# Exploring a minibinder for gamma-glutamylcyclotransferase

Our target is a gamma-glutamylcyclotransferase from Bacillota.

Target sequence: MRYYFAYGSNMNLEQMARRCPDAEAVGRCVLKDYRLAFRGNRTGWGVASILPEPGKEVQGLLWKITPKCEKSLDFYEGYPNLYGKKEVTVRTKTGEQANVAVYQLH

Starting binder: QKYENYVDVPLIDPKTGKIITKPMPKKAFGKVQKVKILLLQKALLEADDINTKSRPYLDDKNKILISVEYIKDGKRKAVSAVLDAKTGKILKQ

Predicted structure:
């Protein structure tokens, strides 16, 4: 089990239930010192990412995921080629959660 | 080269309730996806709890309706936007 921060389409509960049936929604959370960004790929297809930006923040949803869920997310995110993966700390209503996985466009 | 810059988008025809498929320029659909994510963000902040759901895109001739539903104060609410299907330009919020 590990934590995963969703800031894009996986904030949609129906979509996440299809992609990761074993995932548990923990709660709303905030990633500080990042901003939400949108990039076109080489063919103009828009994709979401996050970029470091002191003083900004990104709202999102904290998930608790299984290893099977992480493999499924890796597939949908095109990891490691399209999205990279890193660990961040997010803030929830109960405090900070460290060691949270996040996908970030290369 | 002919359709490389287009994507087939499933939409709901509001008159029939049936799914239709419409080709859209990838750049326009990229803007549709961007607006949906921004509406999800707004709904997440407005909602009482984790209850956000995006709805299927609705066809309206040259326009697309994007809607995200949530619960606030025990009532079902939505945030939505209307976009030009060819350009992805926001026409109404």
């Amino acid at each position: 089990m590990r934590y995963y921060f969703a800031y894009g389409s996986n904030m949609n509960l129906e979509q996440m239930a299809r992609r990761c049936p074993d995932a548990e929604a923990v709660g709303r959370c905030v990633l500080k010192d990042y901003r939400l960004a949108f990039r076109g790929n080489r063919t103009g297809w828009g994709v979401a990412s996050i970029l470091p930006e002191p003083g900004k923040e990104v709202q999102g949803l904290l998930w608790k995921i299984t290893p099977k869920c992480e493999k499924s997310l890796d597939f949908y995110e095109g990891y490691p080629n399209l999205y990279g993966k890193k660990e961040v700390t997010v803030r929830t209503k109960t405090g900070e959660q460290a060691n949270v996985a996040v996908y970030q466009l290369h | 080269q002919k359709y490389e810059n287009y994507v087939d988008v499933p939409l709901i025809d509001p008159k029939t309730g049936k799914i239709i498929t419409k080709p859209m320029p990838k750049k326009a659909f990229g803007k549709v996806q961007k607006v949906k994510i921004l509406l999800l963000q707004k709904a997440l902040l407005e909602a009482d709890d984790i209850n956000t759901k995006s709805r299927p895109y609705l066809d309206d001739k040259n326009k697309i309706l994007i809607s995200v539903e949530y619960i606030k104060d025990g009532k079902r609410k939505a945030v939505s936007a209307v976009l030009d299907a060819k350009t992805g330009k926001i026409l109404k919020q």

Every structure here is predicted, and every shift in binding is computed from those structures rather than measured.

## 1. Q41F

We begin in the binder's first helix with Q41F, which is predicted to impair binding severely. The original glutamine hydrogen-bonds to the backbone of target Y7 and Q59 and rests against M11. With phenylalanine, the binder cannot be placed reliably. A bulky ring that cannot make those bonds is probably a poor substitute, and we keep Q41.

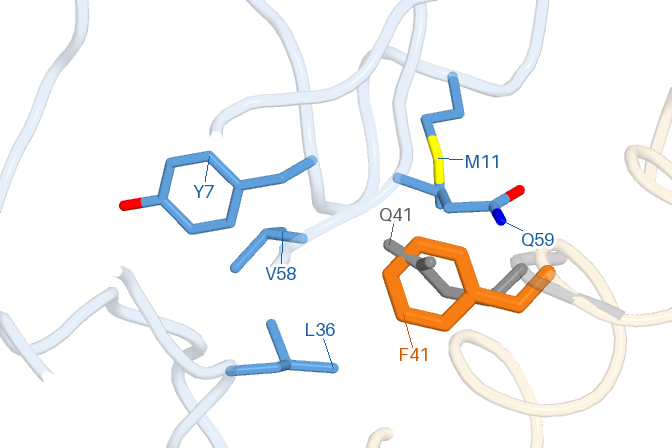
Q41F near target Y7, M11 and Q59, with the old side chain in gray, the new one in orange and target residues in blue. The close-ups each come from a single predicted structure, whose polar contacts are dashed; some don't hold up in repeat predictions, and the text doesn't count them.

## 2. I50F

Move to the loop after that helix, where I50F leaves predicted binding essentially unchanged. Isoleucine lies against target L13, A25, G27 and L61; phenylalanine covers the same patch and adds V26. There seems to be room for a ring, but no reward for it. The starting design remains our parent sequence.

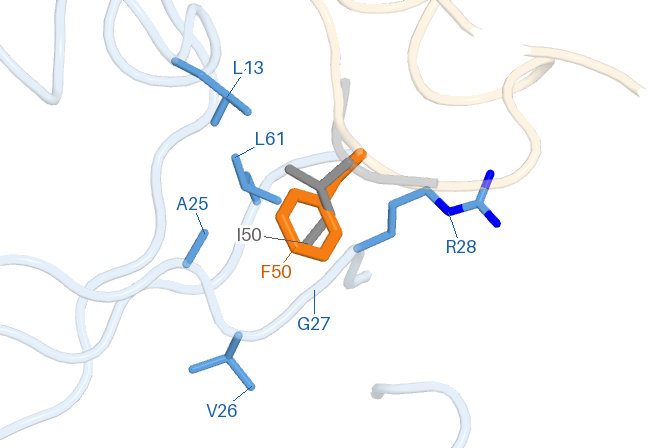
I50F beside target L13, A25, V26, G27 and L61.

## 3. I37E and S54A

Together, I37E and S54A give a large predicted loss. In the parent sequence, I37 touches target G8 and F38, while S54 hydrogen-bonds to target N12. The mutant has no dependable bound structure. Burying a charge beside F38 is a plausible culprit, though we cannot separate the changes, and we drop both.

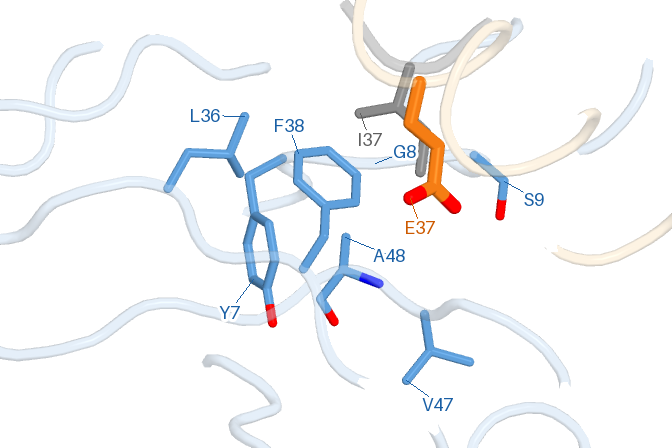
I37E near target G8, F38 and A48.

## 4. I37W and R55H

Now take I37W with R55H: the predicted effect is strongly negative. Tryptophan still meets target G8 and F38 and reaches A48, but binder Q41 loses its bond to the target's Y7 backbone. Meanwhile, histidine gives up the salt bridge from R55 to target E14. Crowding along the helix, the missing charge pair or both could be responsible. Neither change stays.

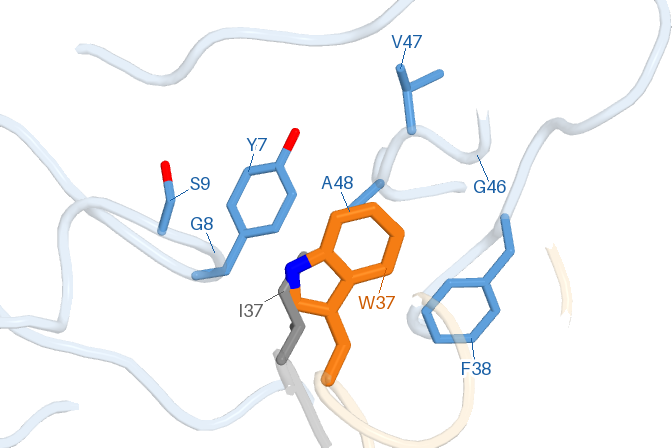
I37W with target Y7, G8, F38 and A48.

## 5. K34Y

K34Y is predicted to be about neutral. Lysine leans on target F38, and tyrosine extends that contact to A37 and A48. But notice that binder I37 and L38 both lose touch with F38. The ring appears to trade existing packing for its own, and we stay with lysine.

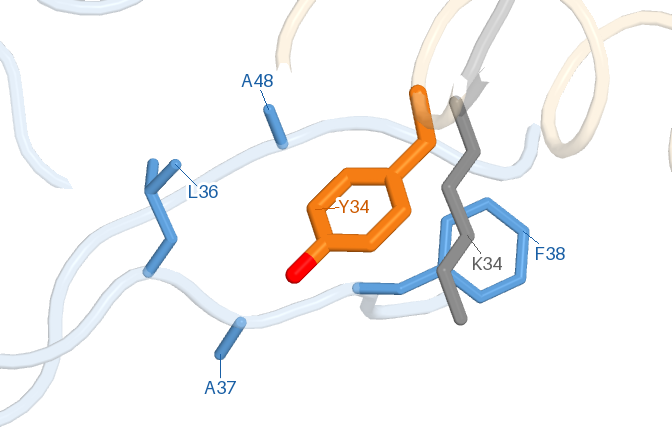
K34Y beside target A37, F38 and A48.

## 6. T52I

Back in the loop, T52I is predicted to improve binding. Threonine hydrogen-bonds to the backbone of target M11, and its own backbone pairs with that of target L13. Isoleucine gives up the first bond and preserves the pairing. Elsewhere, binder L44 gains target Q59, while binder L40 and I50 lose target M11 and L13, respectively.

These contacts do not clearly explain the gain, although a nonpolar side chain may simply suit the surroundings of M11. This mutant becomes the parent sequence.

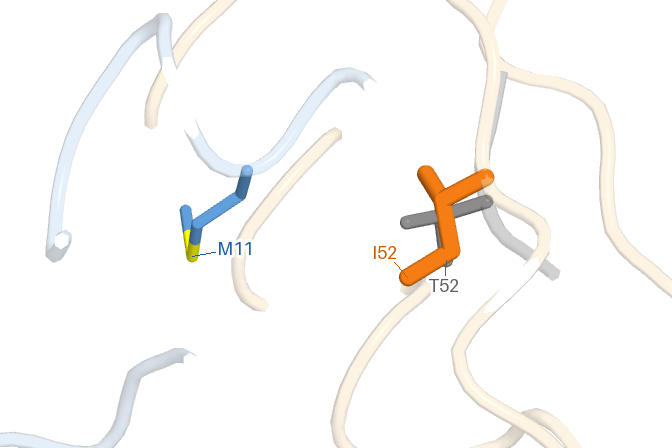
T52I next to target M11.

## 7. Q33R, I50S and N51K

Combining Q33R, I50S and N51K brings a predicted gain. Binder K51 settles against target L13, which asparagine only grazed, perhaps thanks to lysine's longer carbon chain. Serine keeps target G27 and L61 but lets go of A25. Arginine merely skims target W45, G46 and V47, whereas glutamine sat against the first two. We cannot credit any single change, and all three enter the parent sequence.

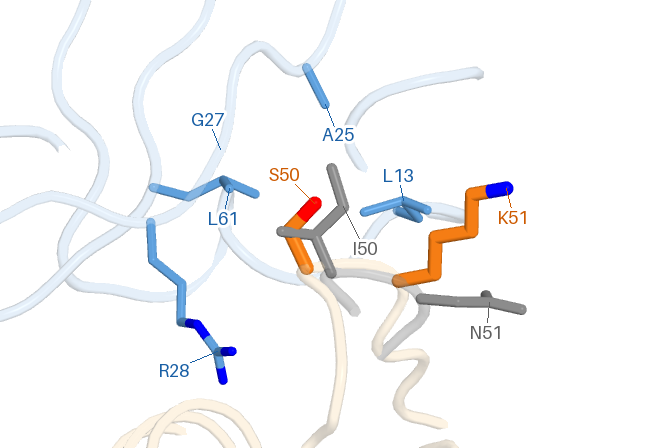
I50S and N51K with target L13, A25, G27 and L61.

## 8. K31N, I52Q and K53G

The mutant carrying K31N, I52Q and K53G is predicted to diminish binding sharply, and its position on the target is uncertain. In the parent sequence, K31 makes no lasting contact, but I52 now rests on target M11 and K53 on target E14. A polar glutamine followed by a flexible glycine might unsettle the backbone pairing with target L13. We discard the set.

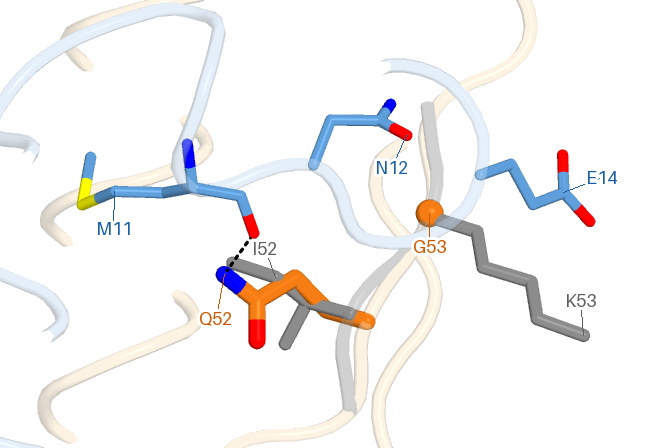
I52Q and K53G near target M11, N12 and E14.

## 9. L45V, K53F and R55E

With L45V, K53F and R55E, we see a large predicted loss. Phenylalanine keeps lysine's contact with target E14 and adds L13. However, the shorter valine hardly reaches target Q59, and binder Q41 loses hydrogen bonds there too. R55E replaces the salt-bridge partner of target E14 with a like charge, so repulsion may contribute. The parent sequence stands.

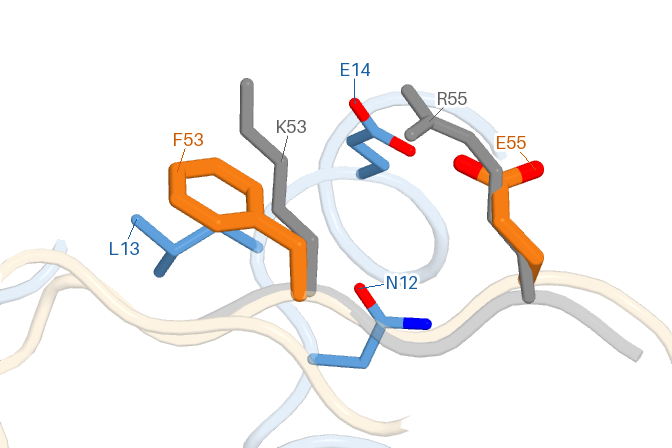
K53F and R55E beside target N12, L13 and E14.

## 10. I37Y

What about I37Y alone? It is predicted to impair binding greatly. Tyrosine retains target G8 and F38 and adds S9 and A48, yet binder Q41 loses its packing on target M11 and a backbone hydrogen bond to Q59. As with tryptophan, a large ring seems to disturb the glutamine one helical turn away. Touching more of the target is not enough, and we keep I37.

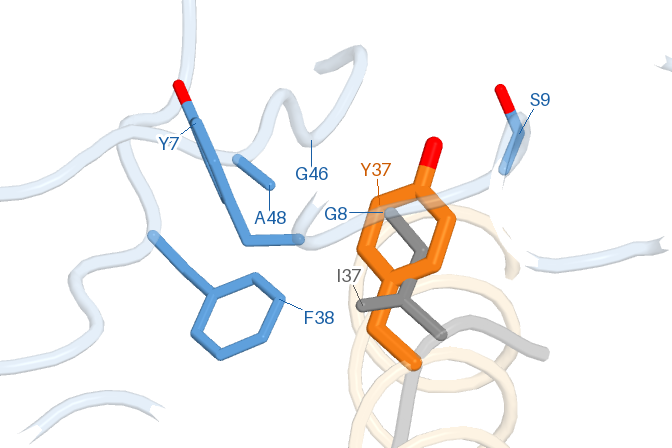
I37Y among target G8, S9, F38 and A48.

## 11. G30M and A47W

For G30M with A47W, the predicted effect is heavily negative. Methionine, like glycine before it, only brushes the target. Tryptophan finds target L61, but position 47 loses its backbone hydrogen bond to target R28, which bonds to binder L45 instead. Binder Q41 also loses bonds to target Q59. The loop may be shifting to accommodate the ring; we take neither change.

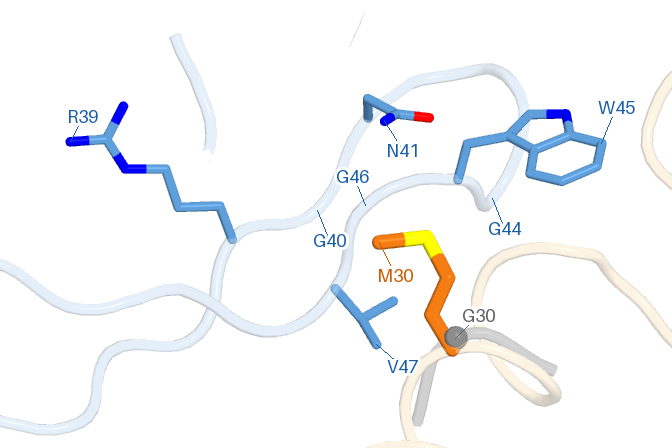
G30M near target G44, W45 and G46.

## 12. L40Q and S50D

L40Q and S50D are predicted to diminish binding substantially. Glutamine exchanges leucine's contact with target N12 for packing on M11 and a bond to the G8 backbone. Aspartate keeps target G27 and swaps L61 for R28. Those contacts look reasonable, but binder Q41 again loses bonds to target Q59, and binder I52 leaves M11. That may outweigh the additions, and we drop the pair.

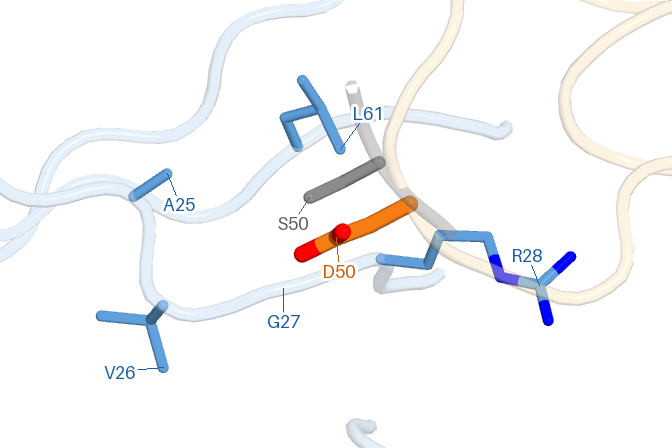
S50D beside target G27, R28 and L61.

## 13. K34L, I37H and A47D

K34L, I37H and A47D produce a steep predicted loss. Leucine maintains lysine's contact with target F38, while histidine keeps F38 but trades G8 for A48. You might expect aspartate to pair with target R28, yet it scarcely reaches it, and alanine's backbone bond is gone. Bonds from binder Q41 to target Q59 disappear as well, suggesting a poorly seated helix. Nothing carries forward.

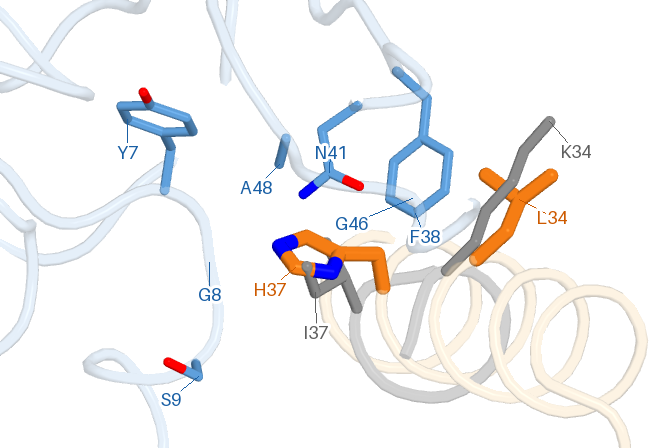
I37H and K34L with target G8, F38 and A48.

## 14. Q41N, L44Q and D49Y

Next, Q41N, L44Q and D49Y are predicted to impair binding drastically. No trustworthy complex emerges, so we reason from the parent sequence, which we retain. There, Q41 bonds to target Y7 and Q59, L44 lies against target R28 and G60, and D49 only grazes R28. Asparagine may be too short for glutamine's job, and a polar residue at 44 may pack poorly.

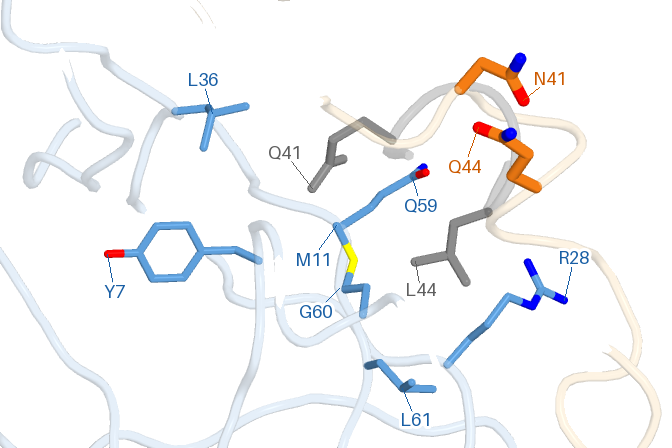
Q41N and L44Q near target Y7, R28, Q59 and G60.

## 15. L45H and K53Y

L45H together with K53Y is predicted to boost binding. Tyrosine rests on target L13, where lysine lay along E14, and histidine touches target Q59 more lightly than leucine did. Binder L40 gains target S9, while binder S50 loses target L61. An aromatic ring against leucine is an appealing explanation, but neither change is tested alone. Both join the parent sequence.

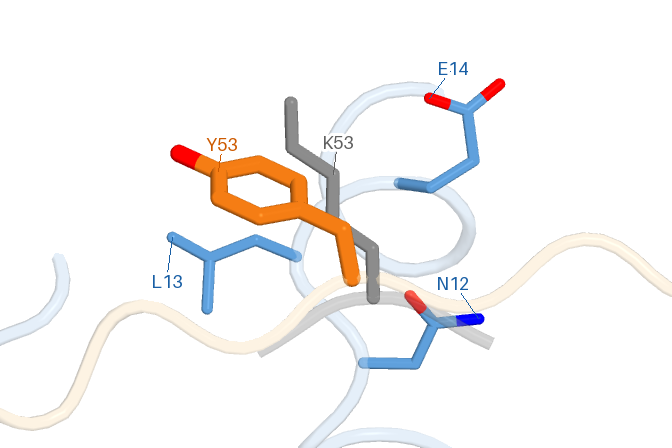
K53Y beside target N12, L13 and E14.

## 16. K34Q, S54A and Y70F

K34Q, S54A and Y70F make little difference to predicted binding. Glutamine still lies on target F38, alanine preserves the backbone bond to target N12 and adds packing there, and position 70 has no stable target contact either way. The serine hydroxyl looks dispensable here, which points toward I37E as the trouble in mutant 3. We leave the parent sequence as it is.

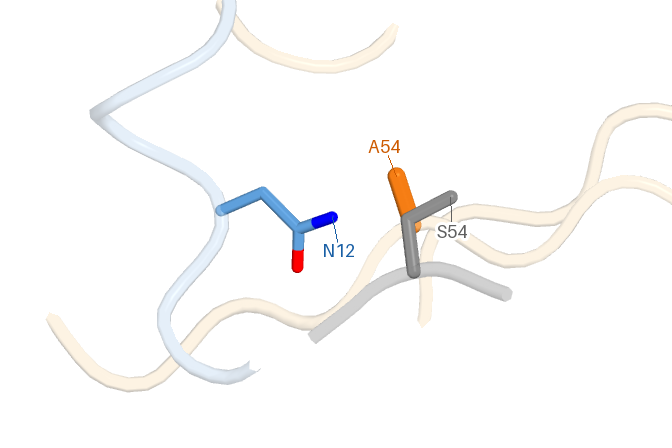
S54A next to target N12.

## What the predictions favor

Our best design is mutant 15, with a large predicted gain over the start. It carries Q33R, L45H, I50S, N51K, T52I and K53Y.

Final sequence: QKYENYVDVPLIDPKTGKIITKPMPKKAFGKVRKVKILLLQKALHEADDSKIYSRPYLDDKNKILISVEYIKDGKRKAVSAVLDAKTGKILKQ

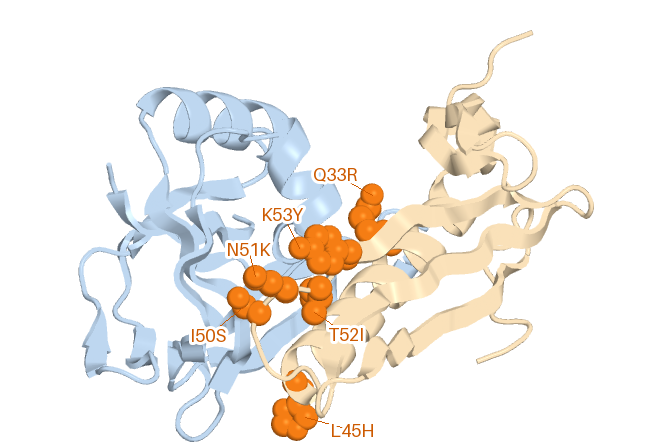
The final complex, with the target in pale blue, the binder in pale orange and side chains that differ from the start as orange spheres.

So what does this target want? Along the binder's helix, the predictions favor glutamine at 41, bonding to target Y7 and Q59. Around it, they favor aliphatic side chains: I37 against target G8 and F38, and L44 against target R28 and G60. Position 34 is more forgiving.

In the binder's loop, they favor a small residue at 47, where the backbone bonds to target R28, and isoleucine at 52 beside target M11, the only gain traced to a single change. Binder K51 and Y53 cover target L13, and binder R33 bonds to the target's G46 backbone in the final model, though each arrived with other changes. A positive R55 complements target E14.

The predictions argue against rings at binder positions 37 and 41 and, less certainly, against an acid at 37 or losing the charge at 55. Above all, be wary of new contacts that come at the expense of the hydrogen bonds made by binder Q41.